User: The target is a ribosomal protein L51/S25/CI-B8 domain protein from Oligohymenophorea: MSSWQKLIGTNLRELRFVFCQNSQRSLGLRNYIAKNYWNLKNQNPNFPLIVRECEEADPYIIARYQYGVEKKAFAANNNEAEIENIIKTLVEQSNKVNNQMQK

The starting binder is a nanobody, numbered sequentially along its chain: QVQLVETGGGLVQPGGSLRLSCTASGFTFRRYLMNWVRQAPGKGLEWLSGIFGGGGIKYYADSVKGRFTISRDNAKNTLYLQMNSLQPDDTAVYFCARMDPESRSTIVDYWGQGTQVTVSS

Where does it sit?

Advisor: Nothing here is measured in a lab; structures and outcomes alike are computed predictions. The binder's CDR1 and CDR2 cover a largely hydrophobic patch on a target helix, including I33, A34, Y37 and W38. CDR3 reaches target K41 and the neighbouring strands, around E14, V51 and R52.

User: Each mutant is compared with the best design so far, the parent. Consider T106N in the binder. Does it raise, lower or preserve binding?

Advisor: It raises predicted binding, so this mutant becomes the parent. In CDR3, T106 rests against target K41 and hydrogen-bonds to it. N106 still does both, now bonding through backbone, and adds a hydrogen bond to the backbone of target L49. The longer amide side chain probably helps bridge helix and strand.

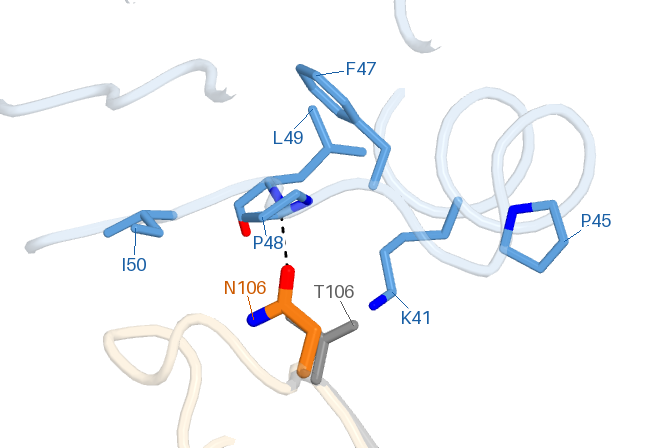
T106N near target K41 and L49, with the old side chain gray, the new one orange and target residues blue. Only one of the repeated predictions is pictured each time, with dashes for its possible hydrogen bonds; the discussion ignores those that don't recur across predictions.

User: I'm deciding whether to order L33V. Does it bind better or worse than the parent?

Advisor: Worse; predicted binding drops, and L33 stays. This CDR1 leucine lies against target Y37, whereas valine only grazes W38. Binder M99 picks up contact with Y37, and P101 with target V51, but that apparently cannot make up for the shorter reach.

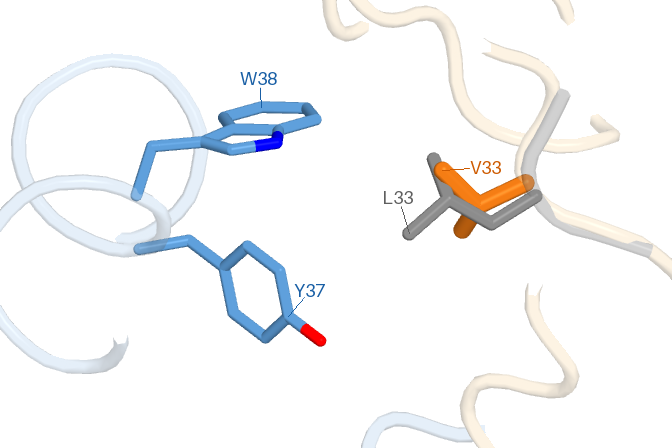
L33V beside target Y37 and W38.

User: What consequence does P101I have?

Advisor: Modelled binding becomes much weaker, so the parent keeps proline. P101 in CDR3 shares a backbone-to-backbone hydrogen bond with target V51. Isoleucine instead leans on target Y37, and the binder shifts. New contacts form, but binder L33 loses Y37, F52 loses I33, and R104 loses its salt bridge to E14. Proline's rigid ring may hold the loop in register with the strand.

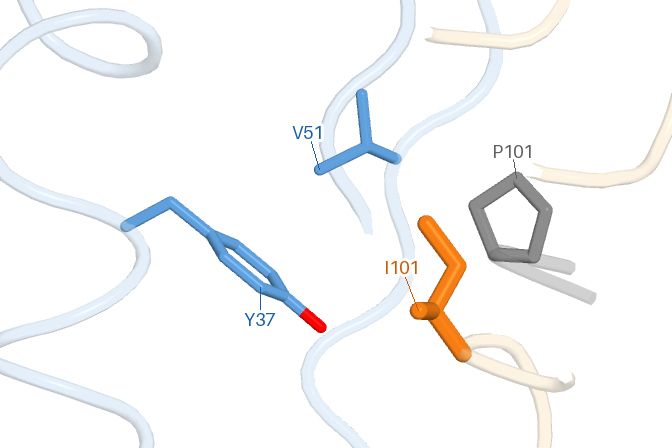
P101I with target Y37 and V51.

User: Is I57L an upgrade?

Advisor: No, a predicted downgrade, and it is dropped. I57 in CDR2 nestles among target F19, R30, I33 and A34. Leucine loses I33, while binder R104 ends up near the similarly charged target R16. The two side chains are equal in size, so shape probably matters: isoleucine branches at the beta carbon, next to the backbone, and leucine farther out.

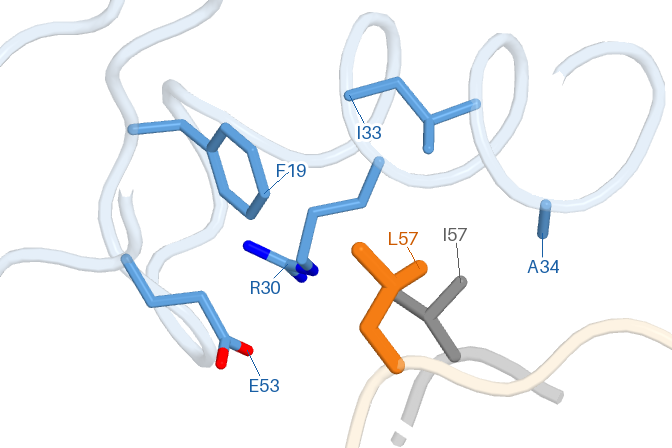
I57L among target F19, R30, I33 and A34.

User: Comment on whether R104D favours or disfavours binding.

Advisor: It strongly disfavours binding in the prediction, so R104 remains. This CDR3 arginine forms a salt bridge with target E14 and lies against P48, although it is also near target R64. Aspartate gives up both favourable contacts and puts a negative charge beside E14, likely turning attraction into repulsion. Binder N106 also loses its bond to L49.

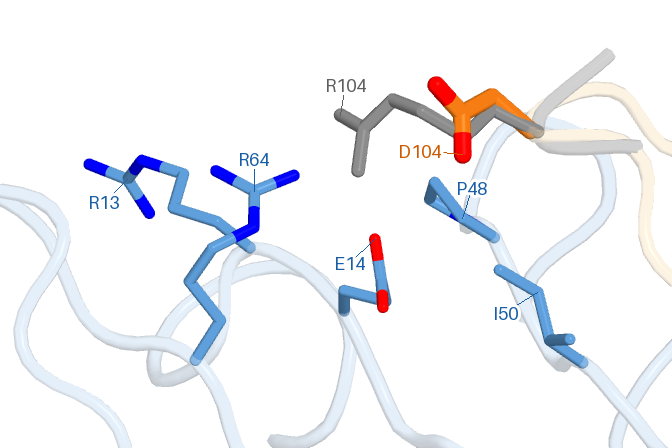
R104D near target E14, P48 and R64.

User: I'd welcome your opinion on whether I107E pushes affinity up or down.

Advisor: Neither direction, by the prediction, and the parent is unchanged. Neither residue makes lasting contact with the target from this CDR3 position, which may be why such a different side chain is tolerated.

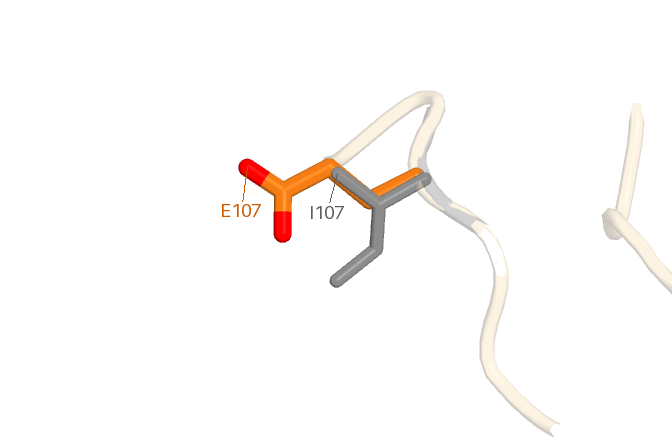
I107E, with no target residue close enough to draw.

User: Consider F52Y together with P101I. Does the pair raise, lower or preserve binding?

Advisor: It lowers predicted binding sharply, and neither swap is kept. In the parent, F52 in CDR2 sits against target I33, Y37 and V51, while P101 bonds to the V51 backbone. The mutant cannot be placed reliably, so its contacts are unknown. Since P101I is already costly alone, the pair doesn't reveal what tyrosine's extra hydroxyl does.

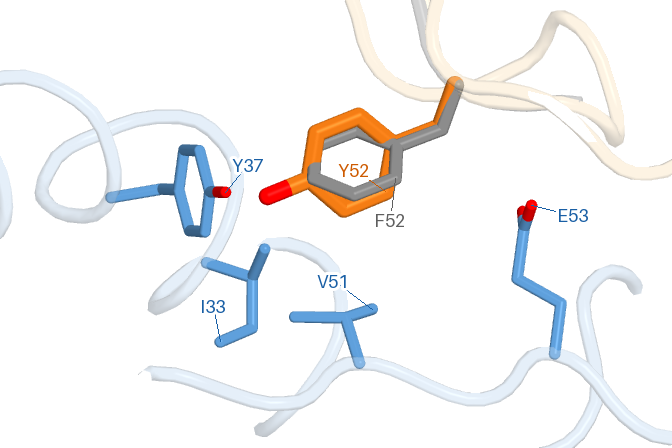
F52Y laid onto the parent's pose, near target I33, Y37 and V51.

User: Suppose I order G56T with I57V. Is that better or worse than the parent?

Advisor: Better; predicted binding improves, and both swaps join T106N in the parent. G56 in CDR2 has no consistent target contact, but threonine touches Q21 in a target loop and hydrogen-bonds to its backbone. Valine, smaller than isoleucine but also beta-branched, keeps the contacts with target F19, R30, I33 and A34. The new bond is a plausible contributor, though neither swap can be credited separately.

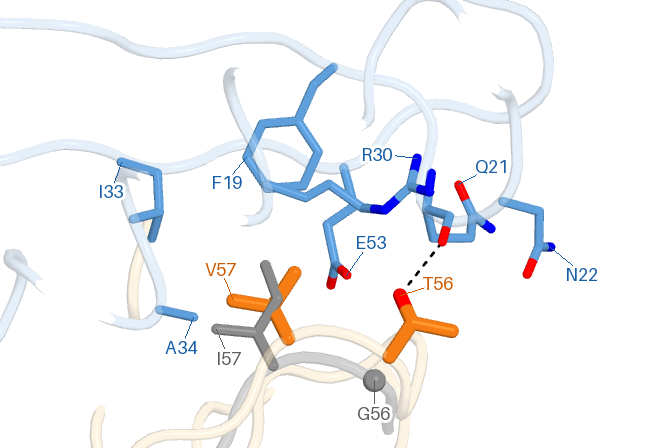
G56T and I57V with target F19, Q21, R30, I33 and A34.

User: What does V57L do to binding?

Advisor: Binding is predicted to become much weaker, so V57 stays. Leucine touches the same target residues as valine, and those contacts don't explain the drop. Elsewhere, binder R104 and N106 gain some packing, and R104 again approaches target R16. With leucine losing to both isoleucine and valine, a preference for beta branching is a reasonable inference.

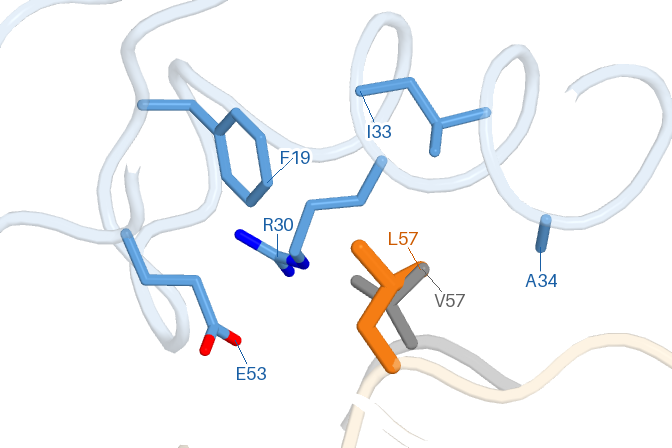
V57L among target F19, R30, I33 and A34.

User: Would F52V be an upgrade?

Advisor: No, a large predicted downgrade, and it is set aside. Phenylalanine spans target I33 and Y37 on the helix and V51 on a strand. With valine, no dependable binding arrangement emerges. It is hydrophobic too, but probably cannot fill the space the ring occupies.

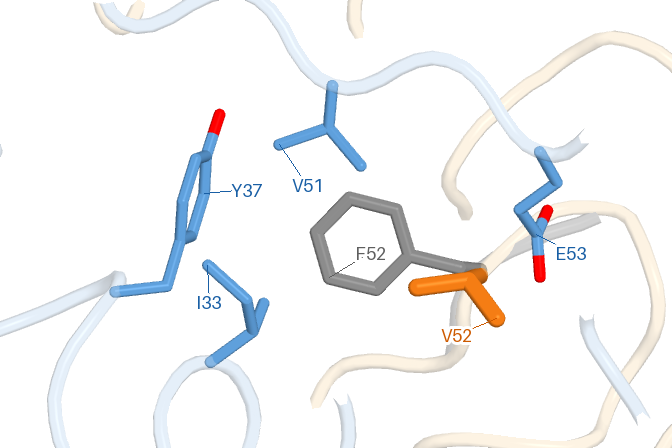
F52V laid onto the parent's pose, beside target I33, Y37 and V51.

User: Tell me whether F52I favours or disfavours binding.

Advisor: It heavily disfavours modelled binding, leaving the parent as it is. The mutant's position is uncertain, so there are no new contacts to compare with the ring's. Isoleucine is bulkier than valine, which suggests that adding aliphatic bulk doesn't replace a flat aromatic face against target Y37.

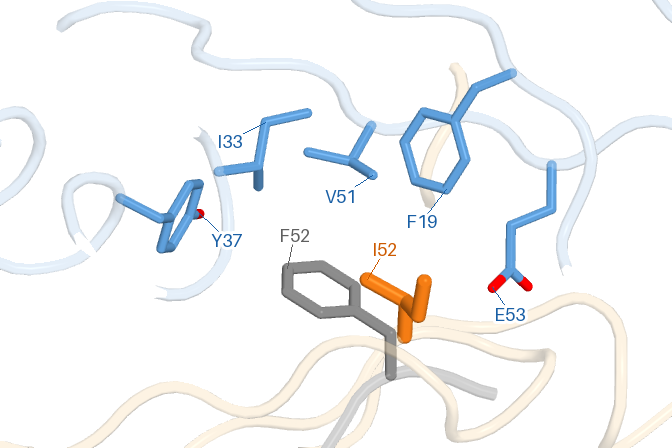
F52I near target F19, I33, Y37 and V51.

User: In your view, does P101K push affinity up or down?

Advisor: Down, and far down, in the prediction, so P101 is retained. The parent has its backbone bond to target V51, while the lysine mutant has no trustworthy placement. Both lysine and isoleucine remove the ring that restrains the backbone, consistent with proline shaping CDR3.

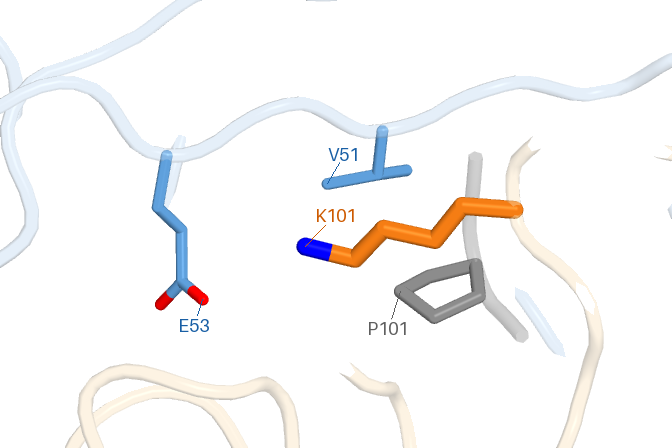
P101K beside target V51 and E53.

User: Consider F52W with R104E. Is binding raised, lowered or preserved?

Advisor: Computed binding is greatly lowered, and both swaps are discarded. They alter the ring against target I33, Y37 and V51 as well as the salt bridge to E14, and where the mutant sits is unclear. Tryptophan may be too large, and glutamate may repel E14 as aspartate seems to, but their effects cannot be separated.

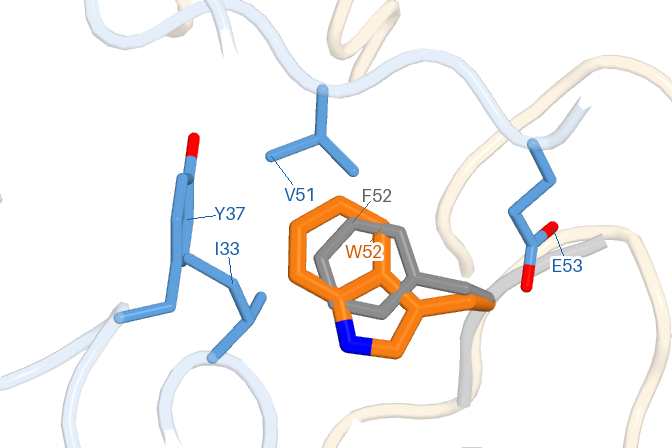
F52W with target I33, Y37 and V51.

User: I'm weighing an order for F52H. Does it bind better or worse than the parent?

Advisor: Much worse; expected binding falls steeply, and F52 stays. Again the complex is too uncertain to read contacts from. Histidine is flat and aromatic, but smaller and more polar, so a ring alone seems insufficient for the hydrophobic surface around target I33 and V51.

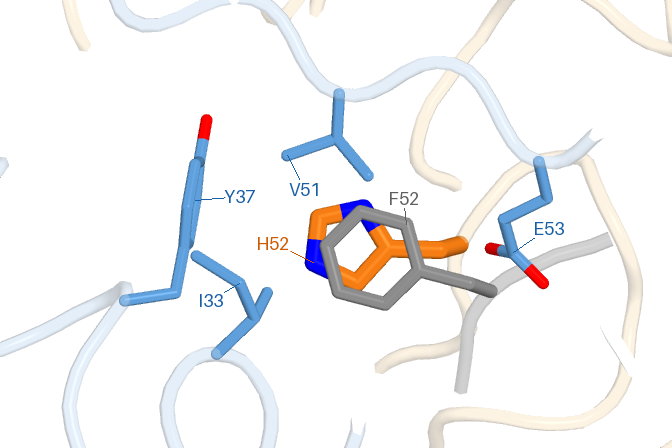
F52H near target I33, Y37 and V51.

User: What is the consequence of Y59N?

Advisor: Predicted binding becomes stronger, and this mutant is the new parent. Y59 in CDR2 lies against target W38. Asparagine keeps that contact, also touches A34 and hydrogen-bonds to its backbone. Meanwhile binder L33 and F52 gain packing against W38, and binder N35 hydrogen-bonds to it. The smaller side chain may let its neighbours close around the tryptophan.

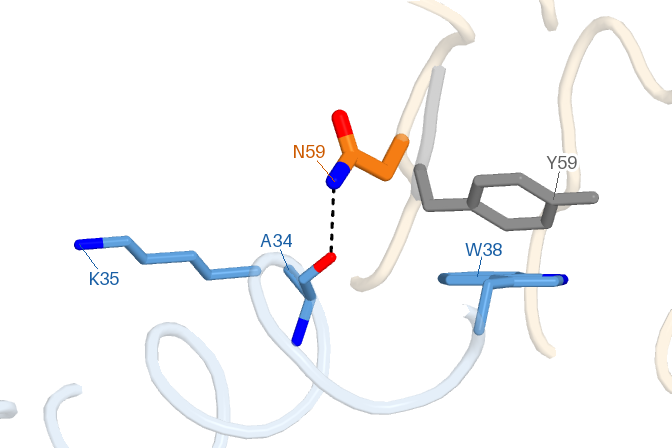
Y59N beside target A34, K35 and W38.

User: Is S105R an upgrade?

Advisor: No, more of a sidegrade in the prediction, and it isn't carried forward. Serine and arginine at this CDR3 position both merely brush target K41, so the added length and charge appear to find no useful partner.

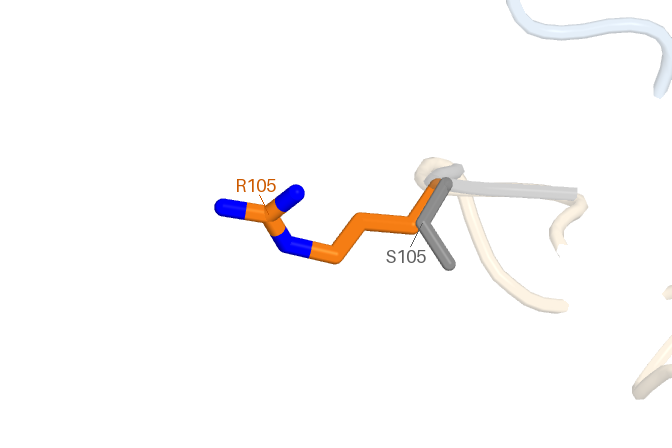
S105R, with no target residue near enough to show.

User: Which design comes out best overall?

Advisor: The one carrying T106N, G56T, I57V and Y59N. Its interface is modelled with confidence, and it is predicted to bind far better than the start: QVQLVETGGGLVQPGGSLRLSCTASGFTFRRYLMNWVRQAPGKGLEWLSGIFGGGTVKNYADSVKGRFTISRDNAKNTLYLQMNSLQPDDTAVYFCARMDPESRSNIVDYWGQGTQVTVSS

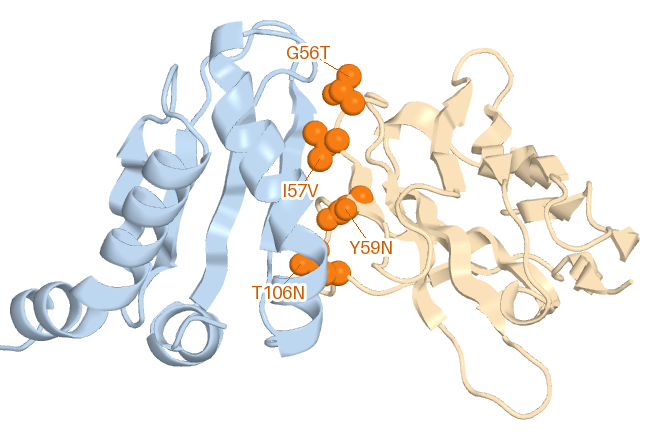
The whole final complex, with the target pale blue, the binder pale orange and side chains that differ from the start as orange spheres.

User: So what does this target want from a binder?

Advisor: The predictions favour a closely fitted hydrophobic core over target I33, Y37, W38 and V51. On the binder, that means phenylalanine at 52, leucine's reach at 33 and a beta-branched residue at 57. In CDR3 they favour proline at 101, pairing with the V51 backbone, and a positive arginine at 104, facing target E14.

Around that core, they favour modest polar side chains that hydrogen-bond to the target's backbone: N59 to A34, N106 to L49 and, in company with V57, T56 to Q21. Binder G53 and G54 also bond to target E53, and E102 pairs with target R52, though no swap probes them. Binder positions 105 and 107 seem indifferent to the swaps tried.

The changes to avoid are aliphatic residues or histidine at 52, valine at 33, leucine at 57, losing the proline at 101 and a negative charge at 104.